# Shaping a minibinder against a bacterial DUF4325 protein

A lone tryptophan is the only aromatic residue in the site targeted here, on a bacterial DUF4325 domain-containing protein. The rest of the site mixes small polar residues, aliphatic side chains, prolines and arginines, spread over helices and loops. The binder is a helical miniprotein of 64 residues. All structures here are models, and every binding outcome is predicted from them rather than measured.

Target sequence: MQTINLKKFGTVLISRPEGLEAFRAIRPSLNTSQPVAVDFEGVLTVTSGWFDEFLTNLAEHFSGRVELLPTANASVRAVLPVLAVQRDDAAAGVLKRAMTVMNLPTLS

Starting binder: SNFEEKLYEYEEDVMLLYRAGRRHRDTPFGKLILKVAKNIVDAIPDEEIKEFFKELFEYYDSLQ

Computed backbone of the complex, before any changes:
């Protein structure tokens, strides 16, 4: 399983356009014949717009075969439940599995 | 203008969390979301945008 270390894009991950650019930068190197993991290690801050854009594109590219590695990072743990609200795209299952693993609440 | 374009971009990143934290503010997790939203504002490199959201949060925090 290939792993994407988000720290490679910076320690402060802000803005939706930057999230799209990050995905586009690595897309040519991704192998969709196997699932991908996302690693938050070393990231200080991630925002909802950056991560929503990055994850939406990644999950679509991998048909939902994305696993978010557990983290104690407060911004990640706040962002995931907020992004999971009322969605039905390829990222929906990714977020739900990650929230279960990280023991995060479902918001309504 | 450039300020308005940047503001629009950051507004999504900041306000989605802030509104969710306000909605759930009576819970420990809602309080965590609010703290994270404020930390994100502090991490914004553009000082004019950062000050805008700090003032906005101070205003809404002064309400109930």
């Amino acid at each position: 399983m290939q792993t994407i270390n988000l720290k490679k894009f910076g320690t402060v991950l802000i803005s939706r356009p930057e999230g799209l650019e990050a995905f586009r930068a690595i897309r040519p190197s991704l192998n969709t014949s196997q699932p991908v993991a996302v690693d938050f290690e070393g990231v200080l801050t991630v925002t909802s717009g950056w991560f929503d854009e990055f994850l939406t594109n990644l999950a679509e590219h991998f048909s939902g075969r994305v696993e978010l590695l557990p983290t104690a990072n407060a911004s990640v743990r706040a962002v995931l439940p907020v992004l999971a609200v009322q969605r039905d795209d390829a990222a929906a299952g990714v977020l739900k599995r990650a929230m279960t693993v990280m023991n995060l609440p479902t918001l309504s | 203008s450039n300020f308005e374009e940047k503001l629009y971009e950051y507004e999504e990143d900041v306000m989605l969390l802030y509104r969710a934290g306000r909605r759930h503010r009576d819970t420990p997790f809602g309080k965590l979301i609010l703290k994270v939203a404020k930390n994100i504002v502090d991490a914004i490199p553009d000082e004019e945008i950062k000050e805008f959201f700090k003032e906005l949060f101070e205003y809404y925090d002064s309400l109930q």

Each trial mutates the best binder so far, called the reference, and is compared with it.

## Trial 1

Q: What does F29M, in the binder's second helix, do?

A: It is predicted to boost binding, and the variant becomes the reference. Phe29 lies against the target's Arg77, Pro81, Pro105 and Leu107. Methionine keeps only the prolines, but binder Ile33 now reaches target Ala78 and Val82. A flexible nonpolar chain may let this helix settle closer than a rigid ring does.

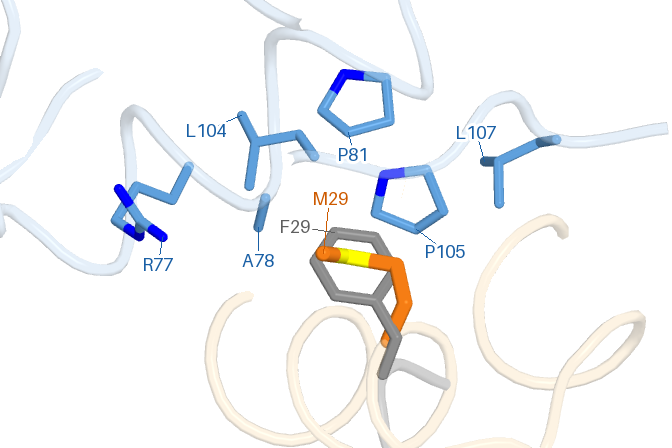
F29M near target Arg77, Pro81, Pro105 and Leu107, with the old side chain gray, the new one orange and target residues blue. Each close-up shows one of several predicted models, with close polar atoms joined by dashes; the text follows the consensus of the predictions, so the two can differ.

## Trial 2

Q: How do M29V and V36Y fare together?

A: Computed binding goes down sharply, and the reference stays. Met29 meets target Pro81 and Pro105, while Val36 nestles against Ala74, Ser75 and Ala78. The variant cannot be placed reliably on the target. Valine may be too short at 29, tyrosine too bulky at 36, or both.

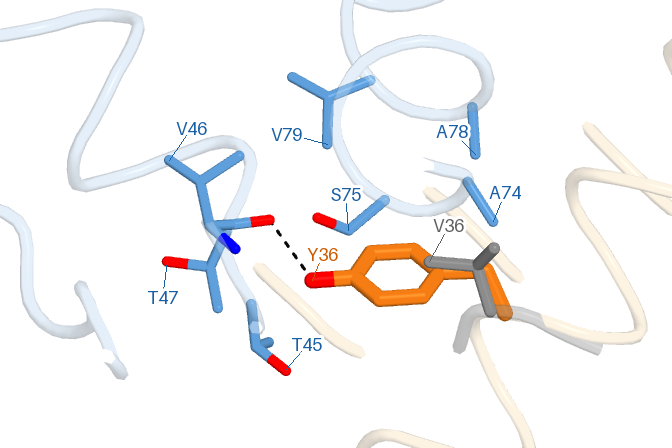
V36Y near target Thr47, Ala74, Ser75 and Ala78.

## Trial 3

Q: What happens with D13S and I40R?

A: The pair underperforms badly in silico and is dropped. Binder Asp13 hydrogen-bonds to target Thr47 and to the backbone of Ser15, Gly49 and Trp50, and Ile40 also rests against Thr47. With no trustworthy model of the new complex, one can only infer that serine is too short for that network or that arginine crowds Thr47.

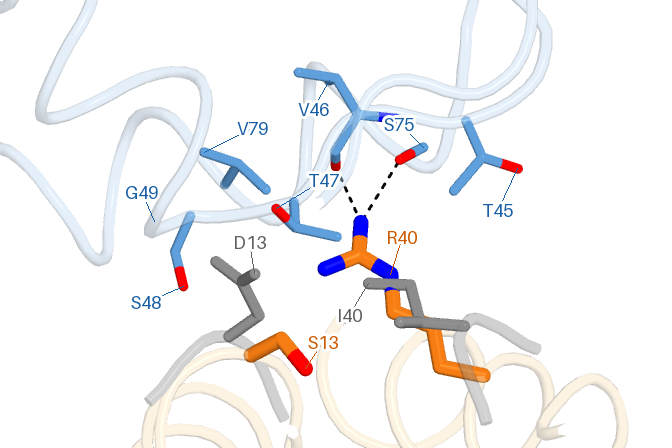
D13S and I40R near target Thr47, Ser48 and Gly49.

## Trial 4

Q: What comes of Y10L with H24W, both in the first helix?

A: They are predicted to diminish binding greatly, so neither is kept. Tyr10 leans on target Ile14, which leucine only grazes. Trp24 touches the same target residues as His24, Leu107 and Ser108. The weakened Ile14 contact is a plausible cause, though the larger ring at 24 may also cost something.

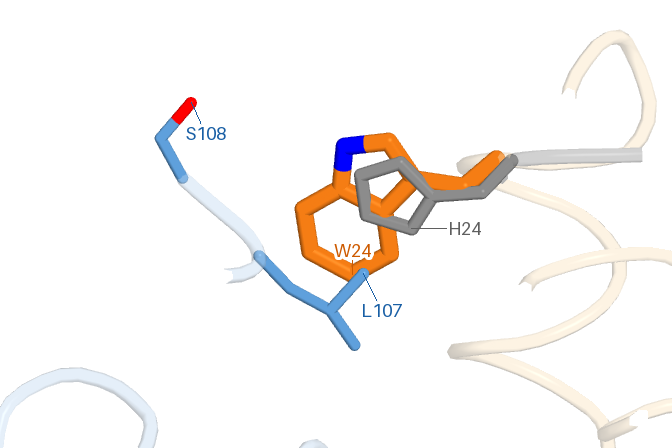
H24W beside target Leu107 and Ser108.

## Trial 5

Q: How does the binder respond to E12F and I33S?

A: The combination is predicted to be very harmful and is discarded. Binder Glu12 forms a salt bridge with target Arg16, although it also lies near the like-charged Asp52. Ile33 covers target Ala78 and Val82. The mutations remove both a charge pair and a nonpolar contact, and the variant's position becomes too uncertain to tell which matters more.

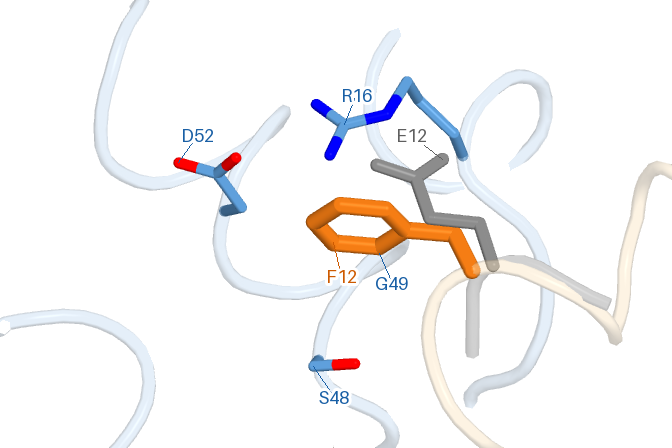
E12F near target Arg16, Gly49 and Asp52, with the variant laid onto the earlier design's pose.

## Trial 6

Q: What is the effect of I40T and A43F?

A: This variant outperforms the reference in silico and replaces it. Ala43 hardly reaches target Val12 and Ile14, whereas phenylalanine spreads across Val12, Leu44 and Thr45. Thr40 retains only a trace of isoleucine's contact with target Thr47. The ring's new nonpolar coverage is a likely benefit, but neither mutation is tested alone.

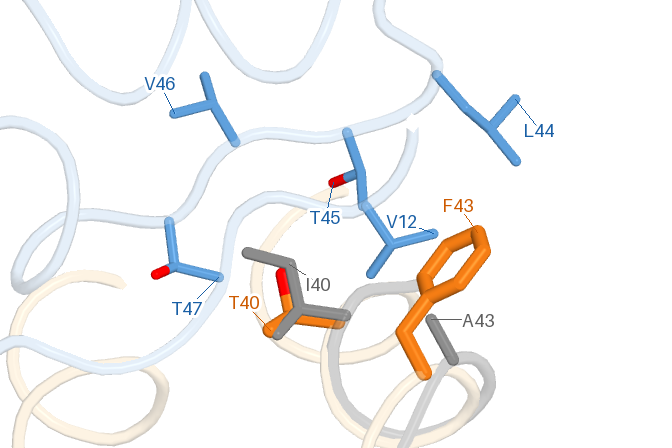
A43F and I40T near target Val12, Leu44, Thr45 and Thr47.

## Trial 7

Q: What does M29K do on its own?

A: Computed binding falls steeply, and methionine stays. Both side chains touch target Pro105, so the contacts do not explain the drop. Lysine has a similar reach but carries a positive charge, which may be unwelcome in a largely nonpolar spot near target Arg77.

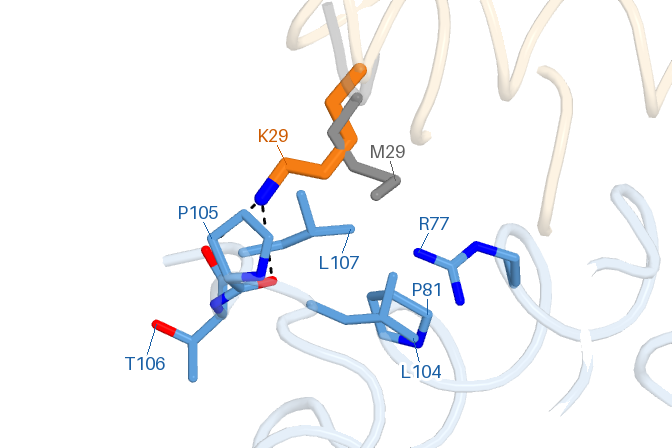
M29K near target Arg77, Pro81 and Pro105.

## Trial 8

Q: How does E9D fare alongside M29G?

A: The variant underperforms by a wide margin in silico and is set aside. Binder Glu9 hydrogen-bonds to target Ser15 and lies against Pro17, but the shorter aspartate holds on to neither. Gly29 gives up target Pro105, and glycine can also loosen a helix. Either mutation could contribute.

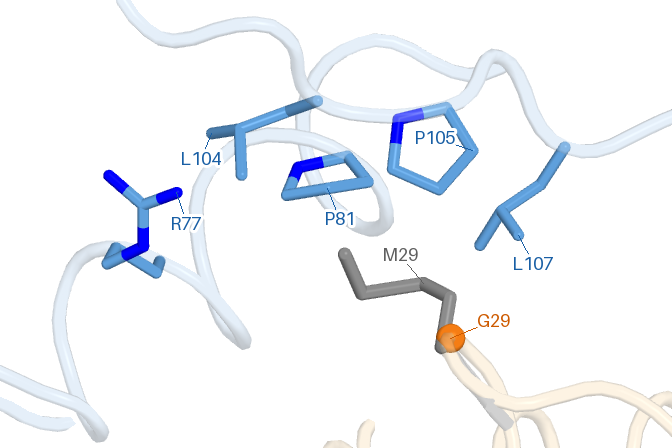
M29G near target Pro81, Pro105 and Leu107.

## Trial 9

Q: What follows from D13G and F43N?

A: A large loss of binding is predicted, so the reference is unchanged. Gly13 trades the aspartate's whole network for a backbone hydrogen bond to target Ser48, which binder Leu17 now also touches. Asn43 hydrogen-bonds to target Thr45 but abandons the ring's contacts with Val12 and Leu44. The new bonds seem a poor exchange for what is lost.

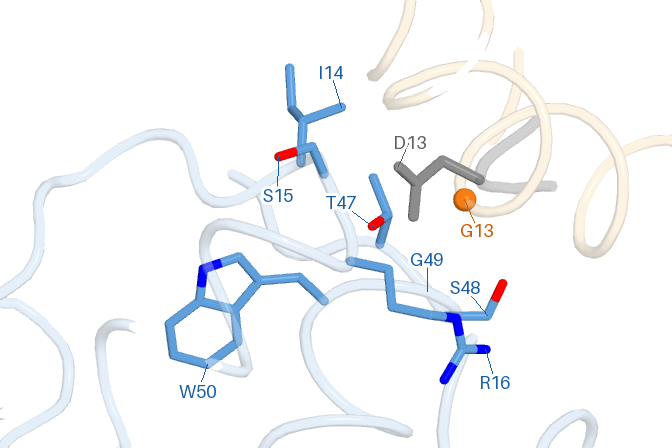
D13G near target Ser15, Thr47, Ser48, Gly49 and Trp50.

## Trial 10

Q: What do E9R and L17F bring?

A: They are predicted to be strongly harmful and are not carried forward. Arg9 leaves target Ser15 and Pro17 for a salt bridge with Glu18. Leu17 sits against target Val79 and Val82, while phenylalanine keeps Val79, loses Val82 and meets Thr47 and Ala78. Binder Asp13 also picks up target Ile14. The new contacts may reflect a less favorable seating of the first helix.

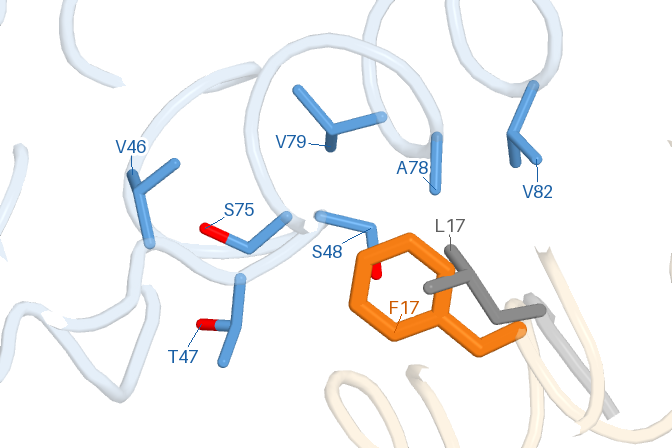
L17F among target Thr47, Ala78, Val79 and Val82.

## Trial 11

Q: What does L17S do alone?

A: Computed binding goes down, and leucine is retained. Serine hydrogen-bonds to target Ser48 but leaves Val79 and Val82. Binder Asp13 adds contacts with target Ser15 and Ser48, and Thr40 closes in on Thr47. These gains apparently cannot replace a nonpolar side chain covering the valines.

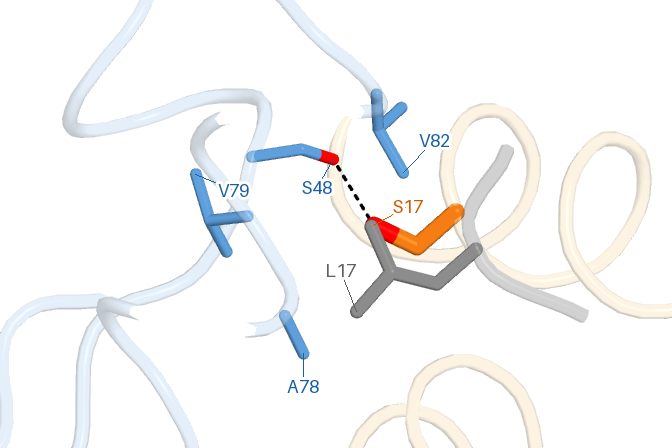
L17S near target Ser48, Val79 and Val82.

## Trial 12

Q: How does E9Y with H24T compare?

A: The pair is predicted to be harmless but brings no clear gain, so the reference stands. Tyr9 reproduces glutamate's hydrogen bond to target Ser15 and its contact with Pro17. Thr24 loses target Ser108 and only brushes Leu107. Unless the effects cancel, neither the charge at 9 nor the ring at 24 seems essential.

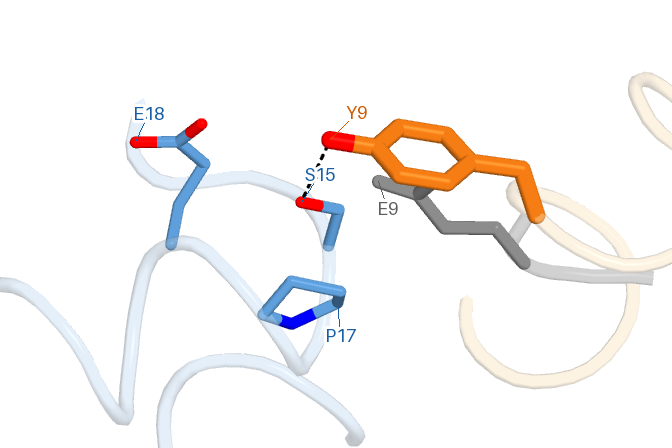
E9Y beside target Ser15, Pro17 and Glu18.

## Trial 13

Q: What results from L17V and F43L?

A: They are predicted to diminish binding severely and are rejected. Val17 loses target Val79 and just skims Ser48 and Val82. Leu43 keeps target Thr45 but not Val12 or Leu44, and binder Glu9 slips off target Ser15. Both replacements are nonpolar, which suggests that size and shape matter in at least one of these places.

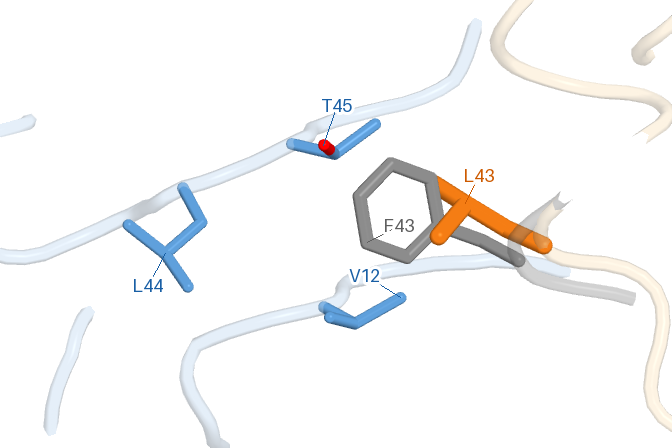
F43L near target Val12, Leu44 and Thr45.

## Trial 14

Q: Where does M29A leave the design?

A: It underperforms in silico, so Met29 remains. Alanine still touches target Pro105, yet on the other helix binder Glu9 loses target Ser15 and Pro17. Methionine's length may help set the angle of the whole binder.

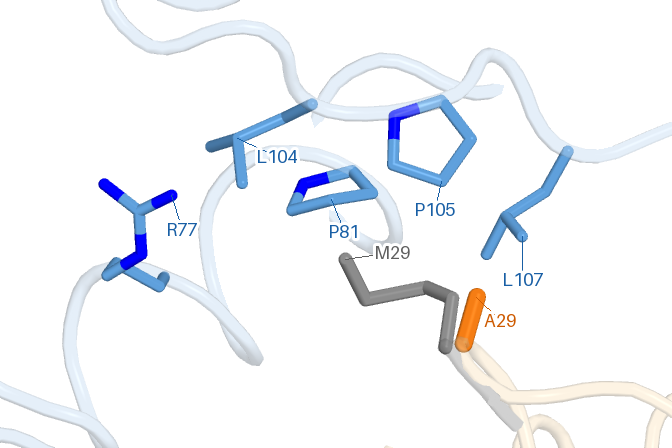
M29A near target Pro81, Pro105 and Leu107.

## Trial 15

Q: What is the effect of E9L?

A: Computed binding goes up, making this the new reference. Leucine gives up the hydrogen bond to target Ser15 but stays against Pro17, and binder Glu12 gains contact with target Gly49. A nonpolar side chain probably suits the proline ring better than a carboxylate, which is costly to strip of water.

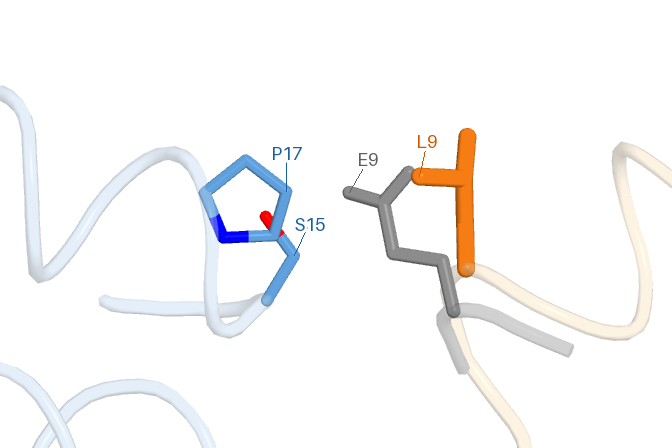
E9L beside target Ser15 and Pro17.

## Trial 16

Q: What about R23K, in the first helix?

A: Computed binding is essentially unchanged, and the mutation is not adopted. Arg23 is only in glancing contact with target Ser108, while lysine hydrogen-bonds to its backbone. A bond to the very end of the target chain, probably exposed to water, may be worth little.

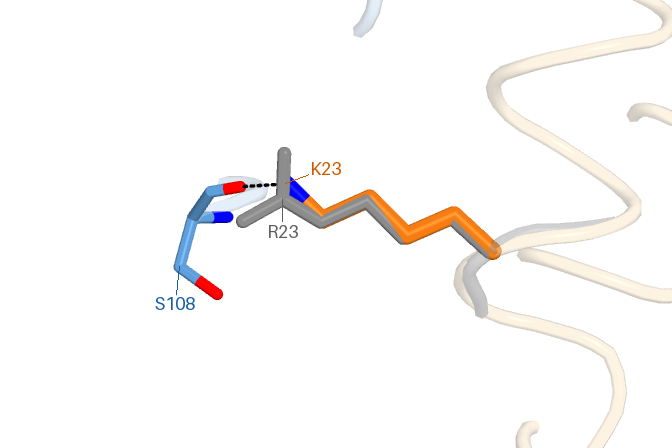
R23K beside target Ser108.

## Trial 17

Q: How does I33F fare?

A: It is predicted to be harmless, with no clear benefit, so isoleucine stays. The ring keeps target Ala78 and Val82 and adds Pro81 and Leu107. Binder Leu17 and Leu32 gain target Ala78, Tyr10 gains Ser15, and Glu12 moves clear of Asp52. However, binder Ala20 loses target Val82, and Asp13 loses its bond to the Trp50 backbone. Gains and losses appear to balance.

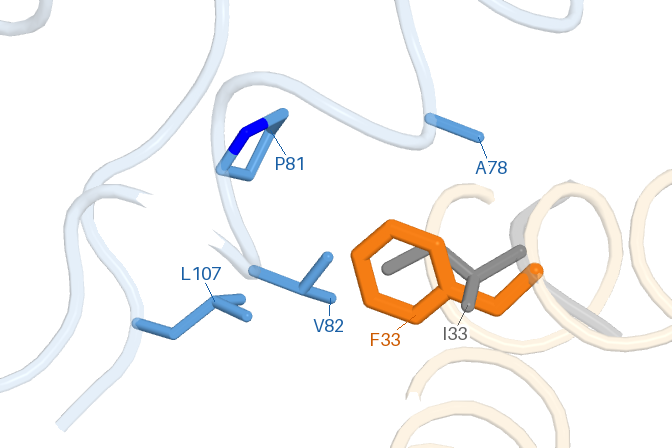
I33F among target Ala78, Pro81, Val82 and Leu107.

## Trial 18

Q: What do Y8K and F57L, in the first and third helices, do?

A: Together they are predicted to be helpful, and both are kept. Neither position makes lasting contact with the target, before or after. Elsewhere, binder Tyr10 gains target Ser15, Glu12 moves away from Asp52, and Asp13 loses its bond to the Trp50 backbone. The same shifts accompany I33F without a gain, so the contacts leave this result unexplained. An effect on the binder's own fold is possible.

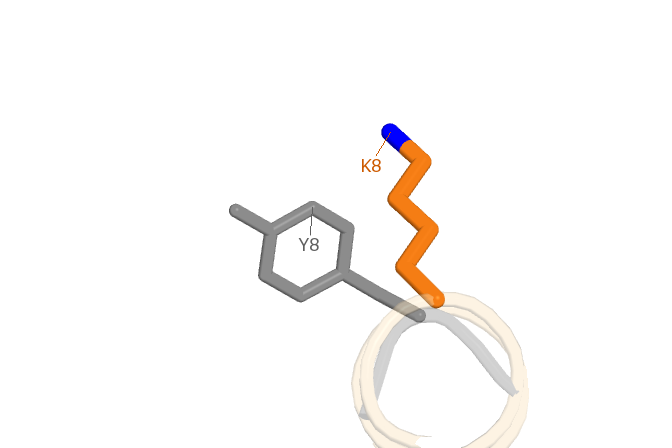
Y8K, with no target residue close enough to be drawn.

## The resulting design

The best design overall carries Y8K, E9L, F29M, I40T, A43F and F57L. It far outperforms the starting binder in silico, and its interface is predicted with confidence.

Final binder: SNFEEKLKLYEEDVMLLYRAGRRHRDTPMGKLILKVAKNTVDFIPDEEIKEFFKELLEYYDSLQ

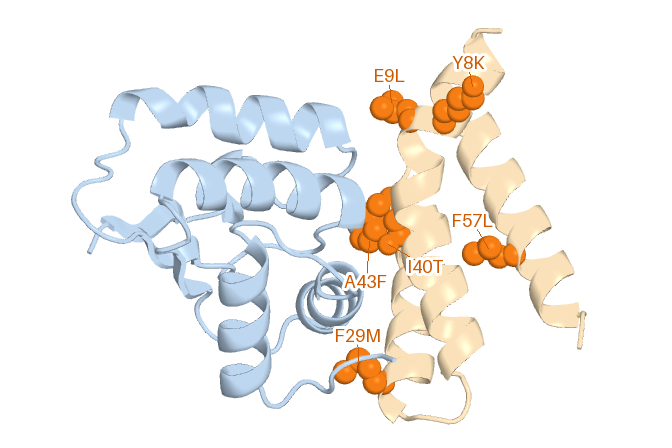
The whole final complex, with the target pale blue, the binder pale orange and the side chains that differ from the start shown as orange spheres.

## What this target wants from a binder

The predictions favor a polar anchor surrounded by well-fitted nonpolar side chains. In the binder's first helix, Asp13 bonds to target Thr47 and the backbone of Ser15 and Gly49, while Glu12 pairs with Arg16. Both look worth keeping, although they are only ever mutated alongside other positions. Around them, the models favor leucine at 9 against target Pro17, tyrosine at 10 against Ile14, and leucine at 17 against Val79 and Val82. Binder Leu16 and Ala20 help cover Val82.

In the second helix, position 29 does best with a long, flexible, uncharged methionine beside target Pro81 and Pro105. Position 33 accepts isoleucine or phenylalanine over Ala78 and Val82. The favored design keeps a compact valine at 36 against Ala74, Ser75 and Ala78, and a phenylalanine at 43 across Val12, Leu44 and Thr45.

The predictions argue most directly against lysine or alanine at 29 and serine at 17. Paired mutations also caution against shrinking 13 or 43 and against bulk at 36. Extra polar bonds, whether to the target's Ser108 or in place of nonpolar contacts, bring no predicted gain.